# A nanobody against a helix-turn-helix protein

The target is a helix-turn-helix domain-containing protein from Actinomycetes.

Target sequence: MADSRAVYSVREVARLLSLSLGSTYALVREGEIPARKLGGRWVIPKKRFHAWLDECTEQPTDEPEGWA

Starting nanobody, numbered sequentially like the target: QVQLVESGGGLVRPGGSLRLSCAASGSILISNILGWYRQAPGKQRELVARIINEDFTRYADSVKGRFTISRDNAKNAVYLQMNSLKPEDTAVYYCNAIDVRKSFKTYWGQGTQVTVSS

Backbone model:
Amino acid sequence: MADSRAVYSVREVARLLSLSLGSTYALVREGEIPARKLGGRWVIPKKRFHAWLDECTEQPTDEPEGWA
Amino acid sequence: QVQLVESGGGLVRPGGSLRLSCAASGSILISNILGWYRQAPGKQRELVARIINEDFTRYADSVKGRFTISRDNAKNAVYLQMNSLKPEDTAVYYCNAIDVRKSFKTYWGQGTQVTVSS
Repeated sequence: MADSRAVYSVREVARLLSLSLGSTYALVREGEIPARKLGGRWVIPKKRFHAWLDECTEQPTDEPEGWA
Repeated sequence: QVQLVESGGGLVRPGGSLRLSCAASGSILISNILGWYRQAPGKQRELVARIINEDFTRYADSVKGRFTISRDNAKNAVYLQMNSLKPEDTAVYYCNAIDVRKSFKTYWGQGTQVTVSS
């Protein structure tokens, strides 16, 4: 158990995604990055974060065969 | 325009190894989120491995200890080393990228067939 915490901080997500801290907060406030507010701080549940990345890849493509 | 091109697939006997490669074309830097998915006939596409930047990797339980994802930022490429291959690994393997700077837009390669059979 090298990393036993169940959440990332916004700073940790910013490092992970190579974004500025400000940009990462904006994505959190806009609801783009799944986060929860605990005691006035945003946290990003690790399990939800990785599920969300999988959801990004499951979005409908813009390449349906034989349509319009 | 971003294109992902897989290579390295083929037919291999159980216990064998293959190394898949995925090269991104175009002038746009792909974000730090790269991965491999696979789809076997009649099954949904599933995540095999993902690498976020150079430090964070995630694997499907069924491949842990056998597969290794890596990336080469200078070549804008990602690799999947597949060891101890099993018939259950037979699938089309797809390279995937998520572009963090373009609202997490995703890109897929065309796929490369991996067949593990005696």

All structures and all verdicts on binding here are computed, not measured.

## The CDR3 loop

The first design mutates Phe104 to Lys in the binder's CDR3, where the ring rests against target Leu17, Leu27 and Trp52. Taken on its own, the mutation is predicted to disfavor binding. No reliable model of the complex emerges. A flexible, charged side chain is probably a poor substitute for an aromatic ring on this hydrophobic patch.

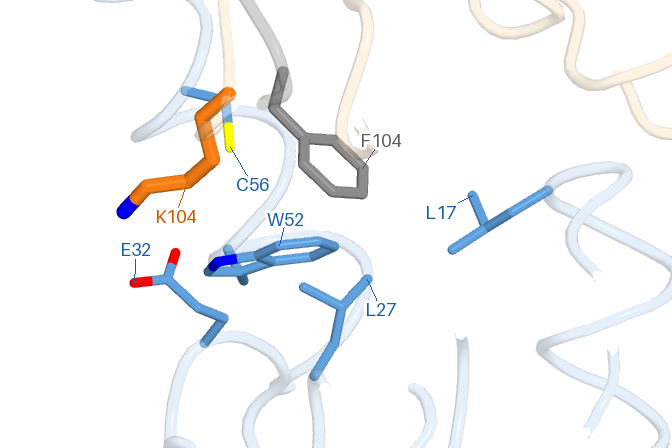
Phe104 to Lys near target Leu17, Leu27 and Trp52, with the old side chain in gray, the new one in orange and target residues in blue. Each close-up shows one of several predicted models, with close polar atoms joined by dashes; the description keeps to bonds found in a majority of the models.

Next door, Ser103 to Pro alters a binder residue with no lasting target contact. The predicted outcome for binding is a decline, and the binder again has no dependable placement. Contacts do not explain this, but proline restricts the backbone and may distort the loop that presents Phe104.

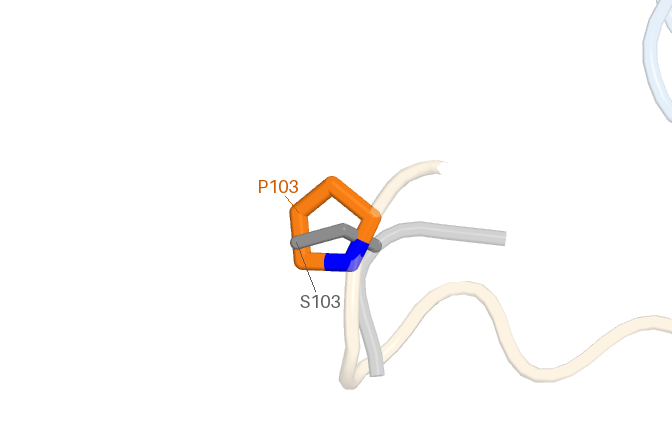
Ser103 to Pro, with no target residue near enough to be drawn.

Thr106 to Ser removes a methyl group from a CDR3 residue lying against target Cys56 and Thr57. Put simply, the binder is predicted to stick more tightly, and this becomes the best design so far. Ser106 keeps the Thr57 contact and hydrogen-bonds to the Cys56 backbone, although binder Asn32 loses its hydrogen bond to target Ser18. The smaller side chain may fit more easily against the end of this target helix.

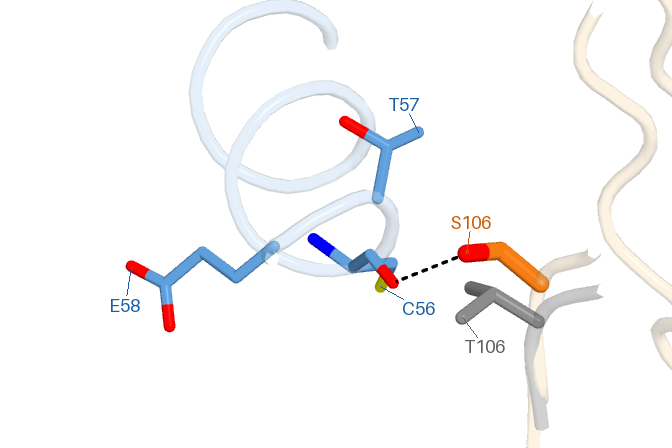
Thr106 to Ser beside target Cys56, Thr57 and Glu58.

## CDR2 and CDR3 along the target's helices

The next design combines Ile52 to Val, Ile98 to Gln and Ser106 to Phe. Binder Ile52 touches target Leu16, Ile98 touches Leu53 and Thr57, and Ser106 meets Cys56 and Thr57. With these swapped in, the predicted binder ends up far weaker, with no trustworthy bound arrangement. Shortening one hydrophobic side chain, making another polar and putting a ring in place of serine could each contribute.

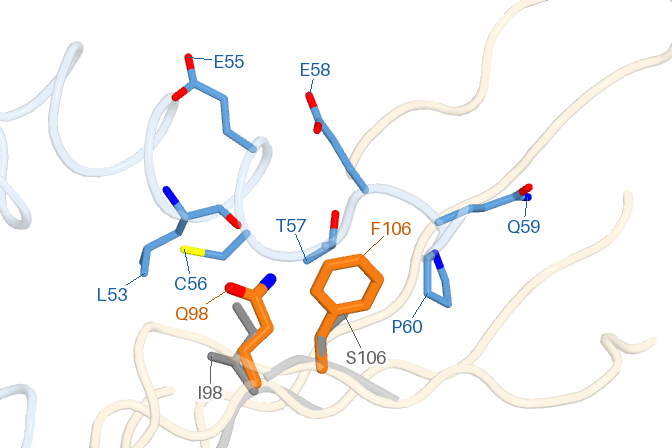
Ser106 to Phe and Ile98 to Gln, laid onto the earlier design's pose near target Leu53, Cys56 and Thr57.

Ile52 to Leu changes only the branching of the CDR2 side chain touching target Leu16. As a variant of the best design so far, it is a weaker predicted binder. Leu52 reaches both Leu16 and Leu53, but the binder shifts. Its Tyr37 and Arg50 form new hydrogen bonds with target Thr57, while Tyr37 loses its bond to Asp54, and Ile33 and Arg50 lose touch with Leu53. The rearrangement seems to cost more than it returns in this setting.

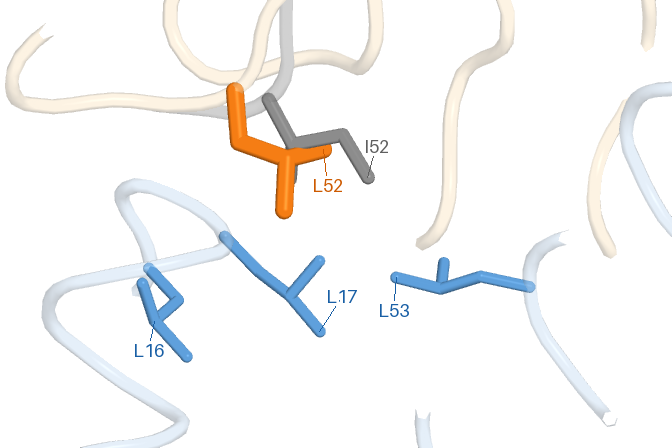
Ile52 to Leu near target Leu16, Leu17 and Leu53, with the old binder laid onto the new pose.

Asn96 to Val, Val100 to Ser and Phe104 to Glu come together. Binder Asn96 touches target Thr57, Val100 touches Leu17 and Leu19, and Phe104 covers Leu17, Leu27, Trp52 and Cys56. Taken together, they are predicted to disfavor binding strongly, and the complex cannot be modelled with confidence. A charge at 104 is a plausible cause, given the lysine result, but the other mutations may share the blame.

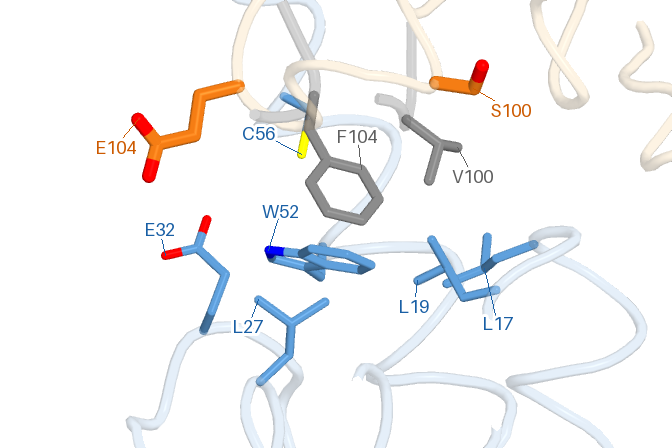
Phe104 to Glu and Val100 to Ser, laid onto the earlier design's pose near target Leu17, Leu19, Leu27 and Trp52.

Another design makes Arg58 to Asp, Val100 to Thr and Ser106 to Asn, at binder positions facing target His50, the Leu17 and Leu19 pair, and Cys56 and Thr57, respectively. The predicted outcome is a decline in binding. Asp58 only grazes His50, Thr100 hydrogen-bonds to the Leu17 backbone but leaves Leu19, and Asn106 keeps serine's contacts. Elsewhere, binder Arg50 gains a bond to the His50 backbone and Ile98 loses target Leu53. Thinner hydrophobic contact may outweigh the added hydrogen bonds, though no single mutation can be held responsible.

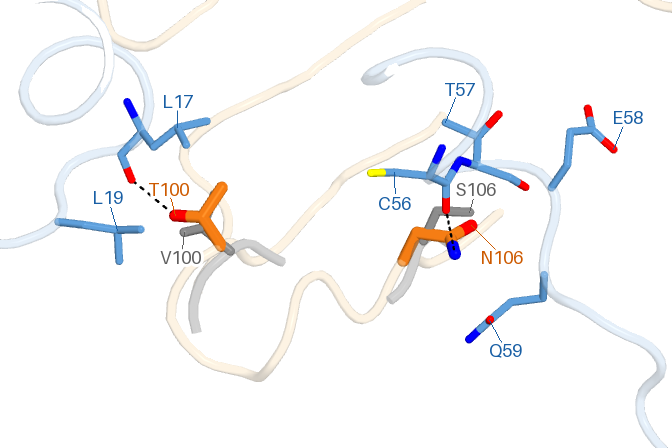
Ser106 to Asn and Val100 to Thr, with target Leu17, Leu19, Cys56 and Thr57.

## The target's surface from Arg15 to Leu19

Within CDR2, Asn53 to Tyr is joined by Asp55 to Asn and Arg58 to Gln. Binder Asn53 hydrogen-bonds to target Ser18 and the Arg15 backbone, Asp55 has no persistent contact, and Arg58 leans on His50. The mutations are predicted to make the binder stick much less tightly. Tyr53 touches Ser18 without either hydrogen bond, Asn55 stays unengaged, and Gln58 adds a bond to His50. Losing the compact amide at 53 is the likeliest cause, although it is not tested alone.

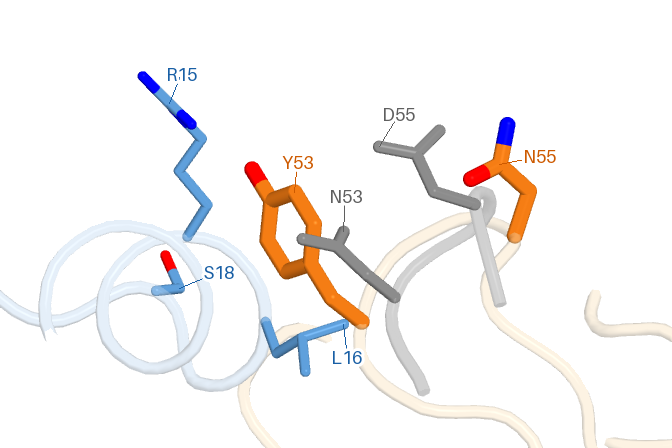
Asn53 to Tyr and Asp55 to Asn near target Arg15, Leu16 and Ser18.

Val100 to Thr now comes alone, putting a hydroxyl in place of a methyl on the side chain touching target Leu17 and Leu19. The binder ends up with about the same predicted binding as the best design so far, and the mutation is not kept. Thr100 touches Leu17 and hydrogen-bonds to its backbone but loses Leu19, while binder Lys105 picks up target Asp62. The gains and the loss may roughly cancel.

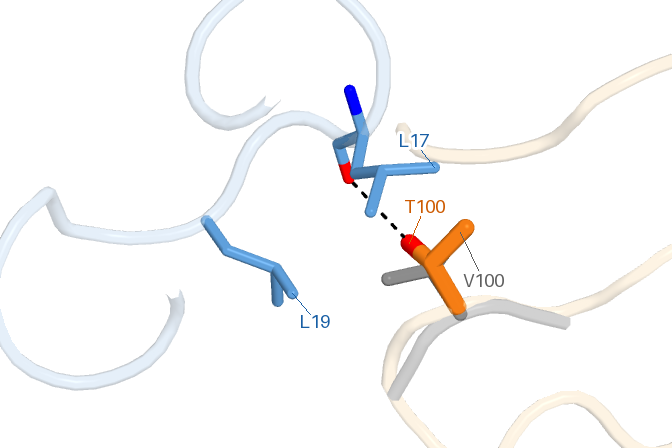
Val100 to Thr beside target Leu17 and Leu19.

Ser31 to Leu, in CDR1, is next combined with Ile52 to Leu and Val100 to Thr. Binder Ser31 has no regular partner, Ile52 touches target Leu16, and Val100 touches Leu17 and Leu19. This variant is a far stronger predicted binder and becomes the best design so far, carrying all three mutations forward. Leu52 now spans target Leu16 and Phe49, and Thr100 makes its backbone hydrogen bond while keeping both leucines. Leu31 makes no steady contact, binder Asn53 loses its bond to Ser18, and Ile98 loses target Leu53. Since neither Leu52 nor Thr100 helps alone, they may work together, or depend on an indirect effect of Leu31.

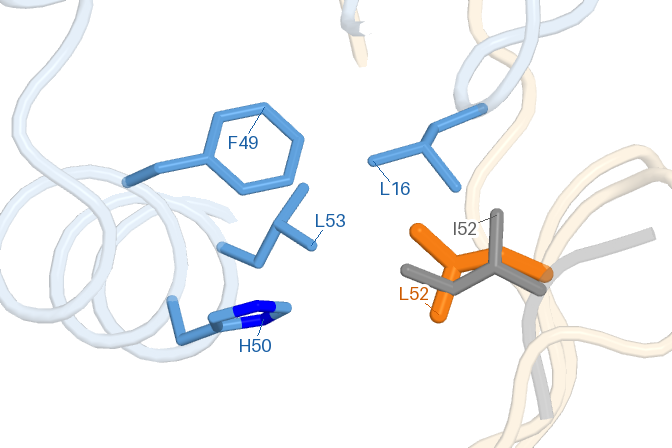
Ile52 to Leu among target Leu16, Phe49, His50 and Leu53.

Thr100 to Val reverses one of those mutations, at the binder residue bonded to the target's Leu17 backbone and touching Leu17 and Leu19. Taken on its own, it is predicted to disfavor binding strongly. Val100 merely brushes Leu19 and Leu27, and binder Leu52 loses target Phe49. Threonine thus matters here despite being neutral earlier, perhaps because its hydrogen bond holds the binder where Leu52 fits best.

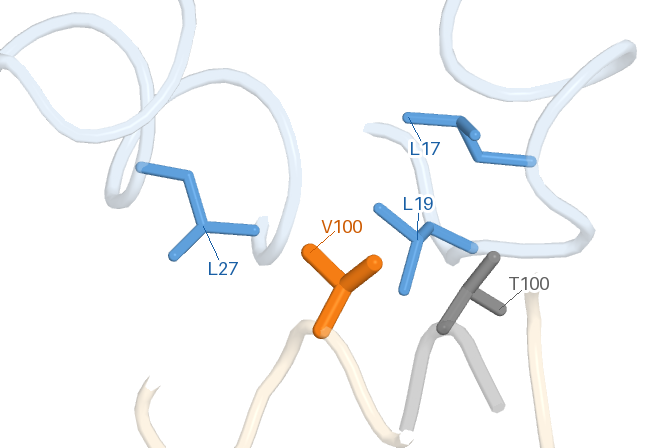
Thr100 to Val near target Leu17, Leu19 and Leu27.

## The target's surface from His50 to Glu58

Ser106 to Asp changes a binder residue that by now only skims target Cys56 and Thr57. The predicted outcome for binding is a decline. Asp106 touches Thr57 and Glu58 and hydrogen-bonds to the Glu58 backbone, while binder Trp108 moves its hydrogen bond from the Thr57 backbone to that of Glu58. The new carboxylate lies close to Glu58's own negative charge, and repulsion probably outweighs the added contact.

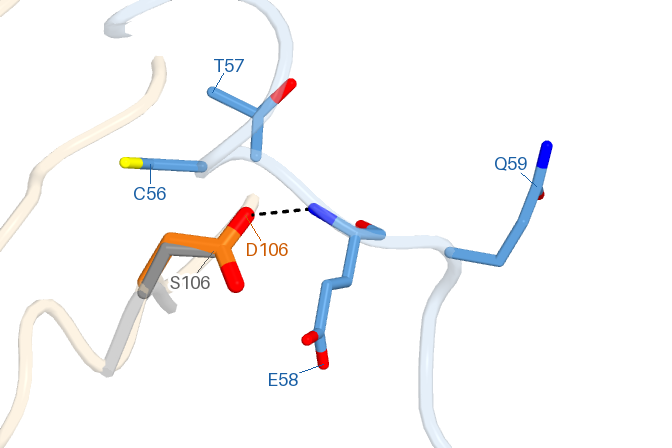
Ser106 to Asp beside target Cys56, Thr57 and Glu58.

Arg58 to Asn, Asn96 to Ser and Phe104 to Asp alter the binder residues on target His50, on Thr57 and on the hydrophobic patch around Trp52, respectively. Put simply, the binder is predicted to stick far less tightly. No convincing complex is found. The causes cannot be separated, but the result fits those of the other charged replacements for Phe104.

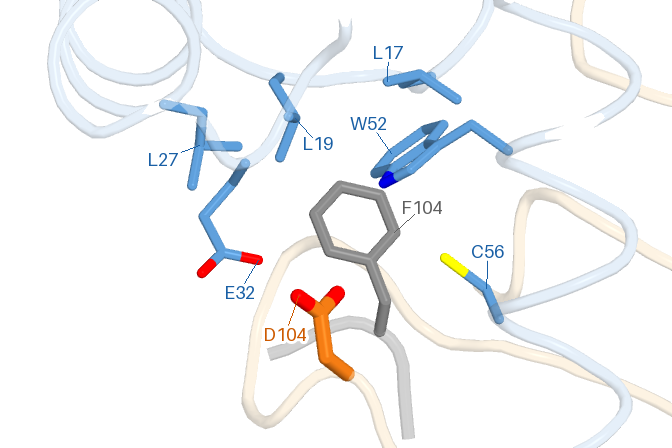
Phe104 to Asp near target Leu17, Leu27, Trp52 and Cys56.

The next design has Arg58 to Tyr, Asn96 to Gly and Ser106 to Thr. Binder Arg58 touches target His50, Asn96 touches Thr57, and Ser106 lightly meets Cys56 and Thr57. With these in place, the predicted binder ends up much weaker. Tyr58 keeps His50 and Thr106 touches Thr57, but Gly96 loses contact and the binder shifts. Its Arg50 gains hydrogen bonds to His50, and its Asp61 pairs with target Lys47. Meanwhile binder Tyr37, Leu52 and Thr100 lose their close fit against Thr57, Phe49 and Leu19, respectively. The new polar contacts apparently fail to make up for that fit.

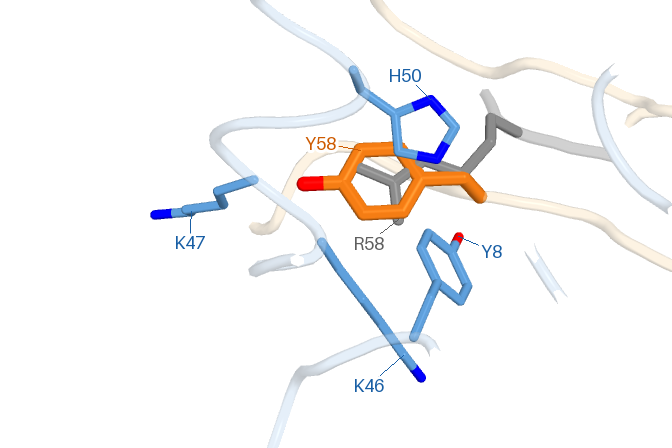
Arg58 to Tyr near target Tyr8, Lys46, Lys47 and His50.

Arg50 to Ile replaces a CDR2 residue that lies against target Leu53 and forms a salt bridge with Asp54. The variant is a far weaker predicted binder than the best design so far. Ile50 keeps Leu53 but cannot pair with Asp54, which turns to binder Arg58. Binder Tyr37 trades its hydrogen bond to Asp54 for one to Thr57, and both Thr100 and Phe104 lose target Leu17. The original salt bridge probably positions the whole binder, so one made from elsewhere is no substitute.

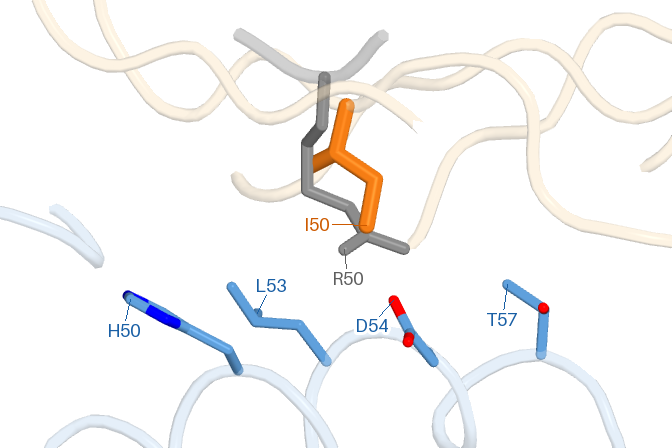
Arg50 to Ile near target His50, Leu53, Asp54 and Thr57.

Ile33 to Glu, Arg50 to Val and Leu52 to Gln are then combined. Binder Ile33 touches target Leu53, Arg50 meets Leu53 and Asp54, and Leu52 spans Leu16 and Phe49. Together they are predicted to disfavor binding heavily, leaving the binder's position uncertain. Removing Arg50 could be enough, and polar groups facing a hydrophobic surface probably add to the cost.

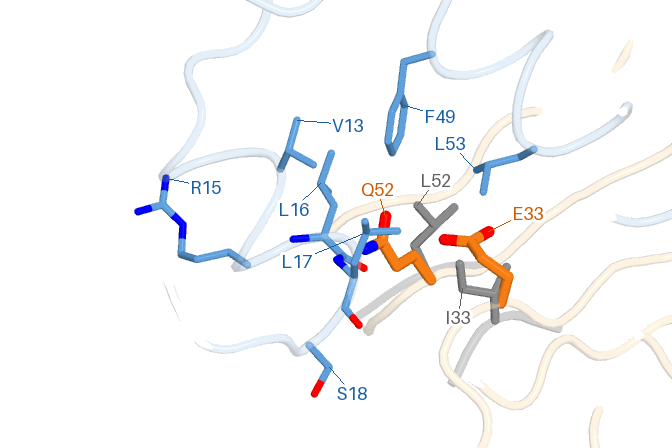
Leu52 to Gln and Ile33 to Glu, laid onto the earlier design's pose near target Leu16, Phe49 and Leu53.

Another design makes Leu31 to Ile, Arg58 to Asp and Ser106 to Asn. Binder Leu31 has no steady partner, Arg58 touches target His50, and Ser106 grazes Cys56 and Thr57. The predicted outcome is a decline in binding. Ile31 stays unengaged, Asp58 hydrogen-bonds to His50, and Asn106 bonds to the Cys56 backbone, while binder Trp108 loses its bond to the Thr57 backbone. That loss may contribute, but the contacts offer no clear explanation.

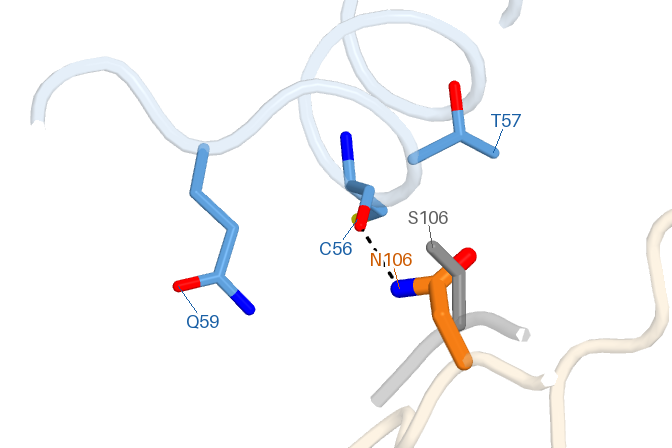
Ser106 to Asn beside target Cys56, Thr57 and Gln59.

## What the target wants

The best design overall carries Ser31 to Leu, Ile52 to Leu, Val100 to Thr and Thr106 to Ser. Its predicted binding is far better than that of the start, and its interface is modelled with confidence.

Final sequence: QVQLVESGGGLVRPGGSLRLSCAASGSILILNILGWYRQAPGKQRELVARILNEDFTRYADSVKGRFTISRDNAKNAVYLQMNSLKPEDTAVYYCNAIDTRKSFKSYWGQGTQVTVSS

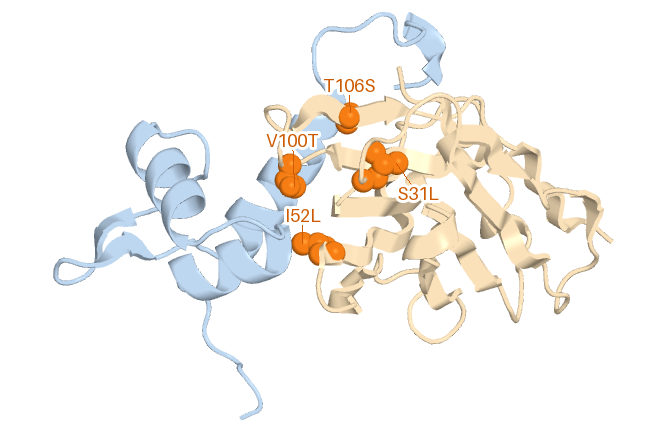
The final complex, with the target in pale blue, the binder in pale orange and the side chains that differ from the start as orange spheres.

The predictions favor a binder that covers the target's hydrophobic surface and secures it with a few well-placed polar contacts. Binder Phe104 supplies a ring for target Leu17, Leu27, Trp52 and Cys56, while Leu52, Phe56 and Ile33 offer nonpolar side chains to Leu16, Phe49 and Leu53. Binder Arg50 provides a positive charge for target Asp54, supported by Tyr37. Binder Thr100 offers both a hydroxyl for the target's Leu17 backbone and a methyl for the nearby leucines, though its benefit appears only alongside Leu31 and Leu52. Binder Asn53 bonds to the target backbone at Arg15 and Leu16, and Asn96, Ile98 and Trp108 gather around target Thr57. At binder position 106, small, uncharged serine fares best.

The predictions disfavor charge at binder position 104, proline at 103, an acid at 106 near target Glu58, and loss of Arg50. Every design replacing Arg58 or Asn96 also fares worse, though neither is mutated alone. Extra hydrogen bonds do not by themselves improve predicted binding, and a mutation that fails alone can still belong in a favored combination.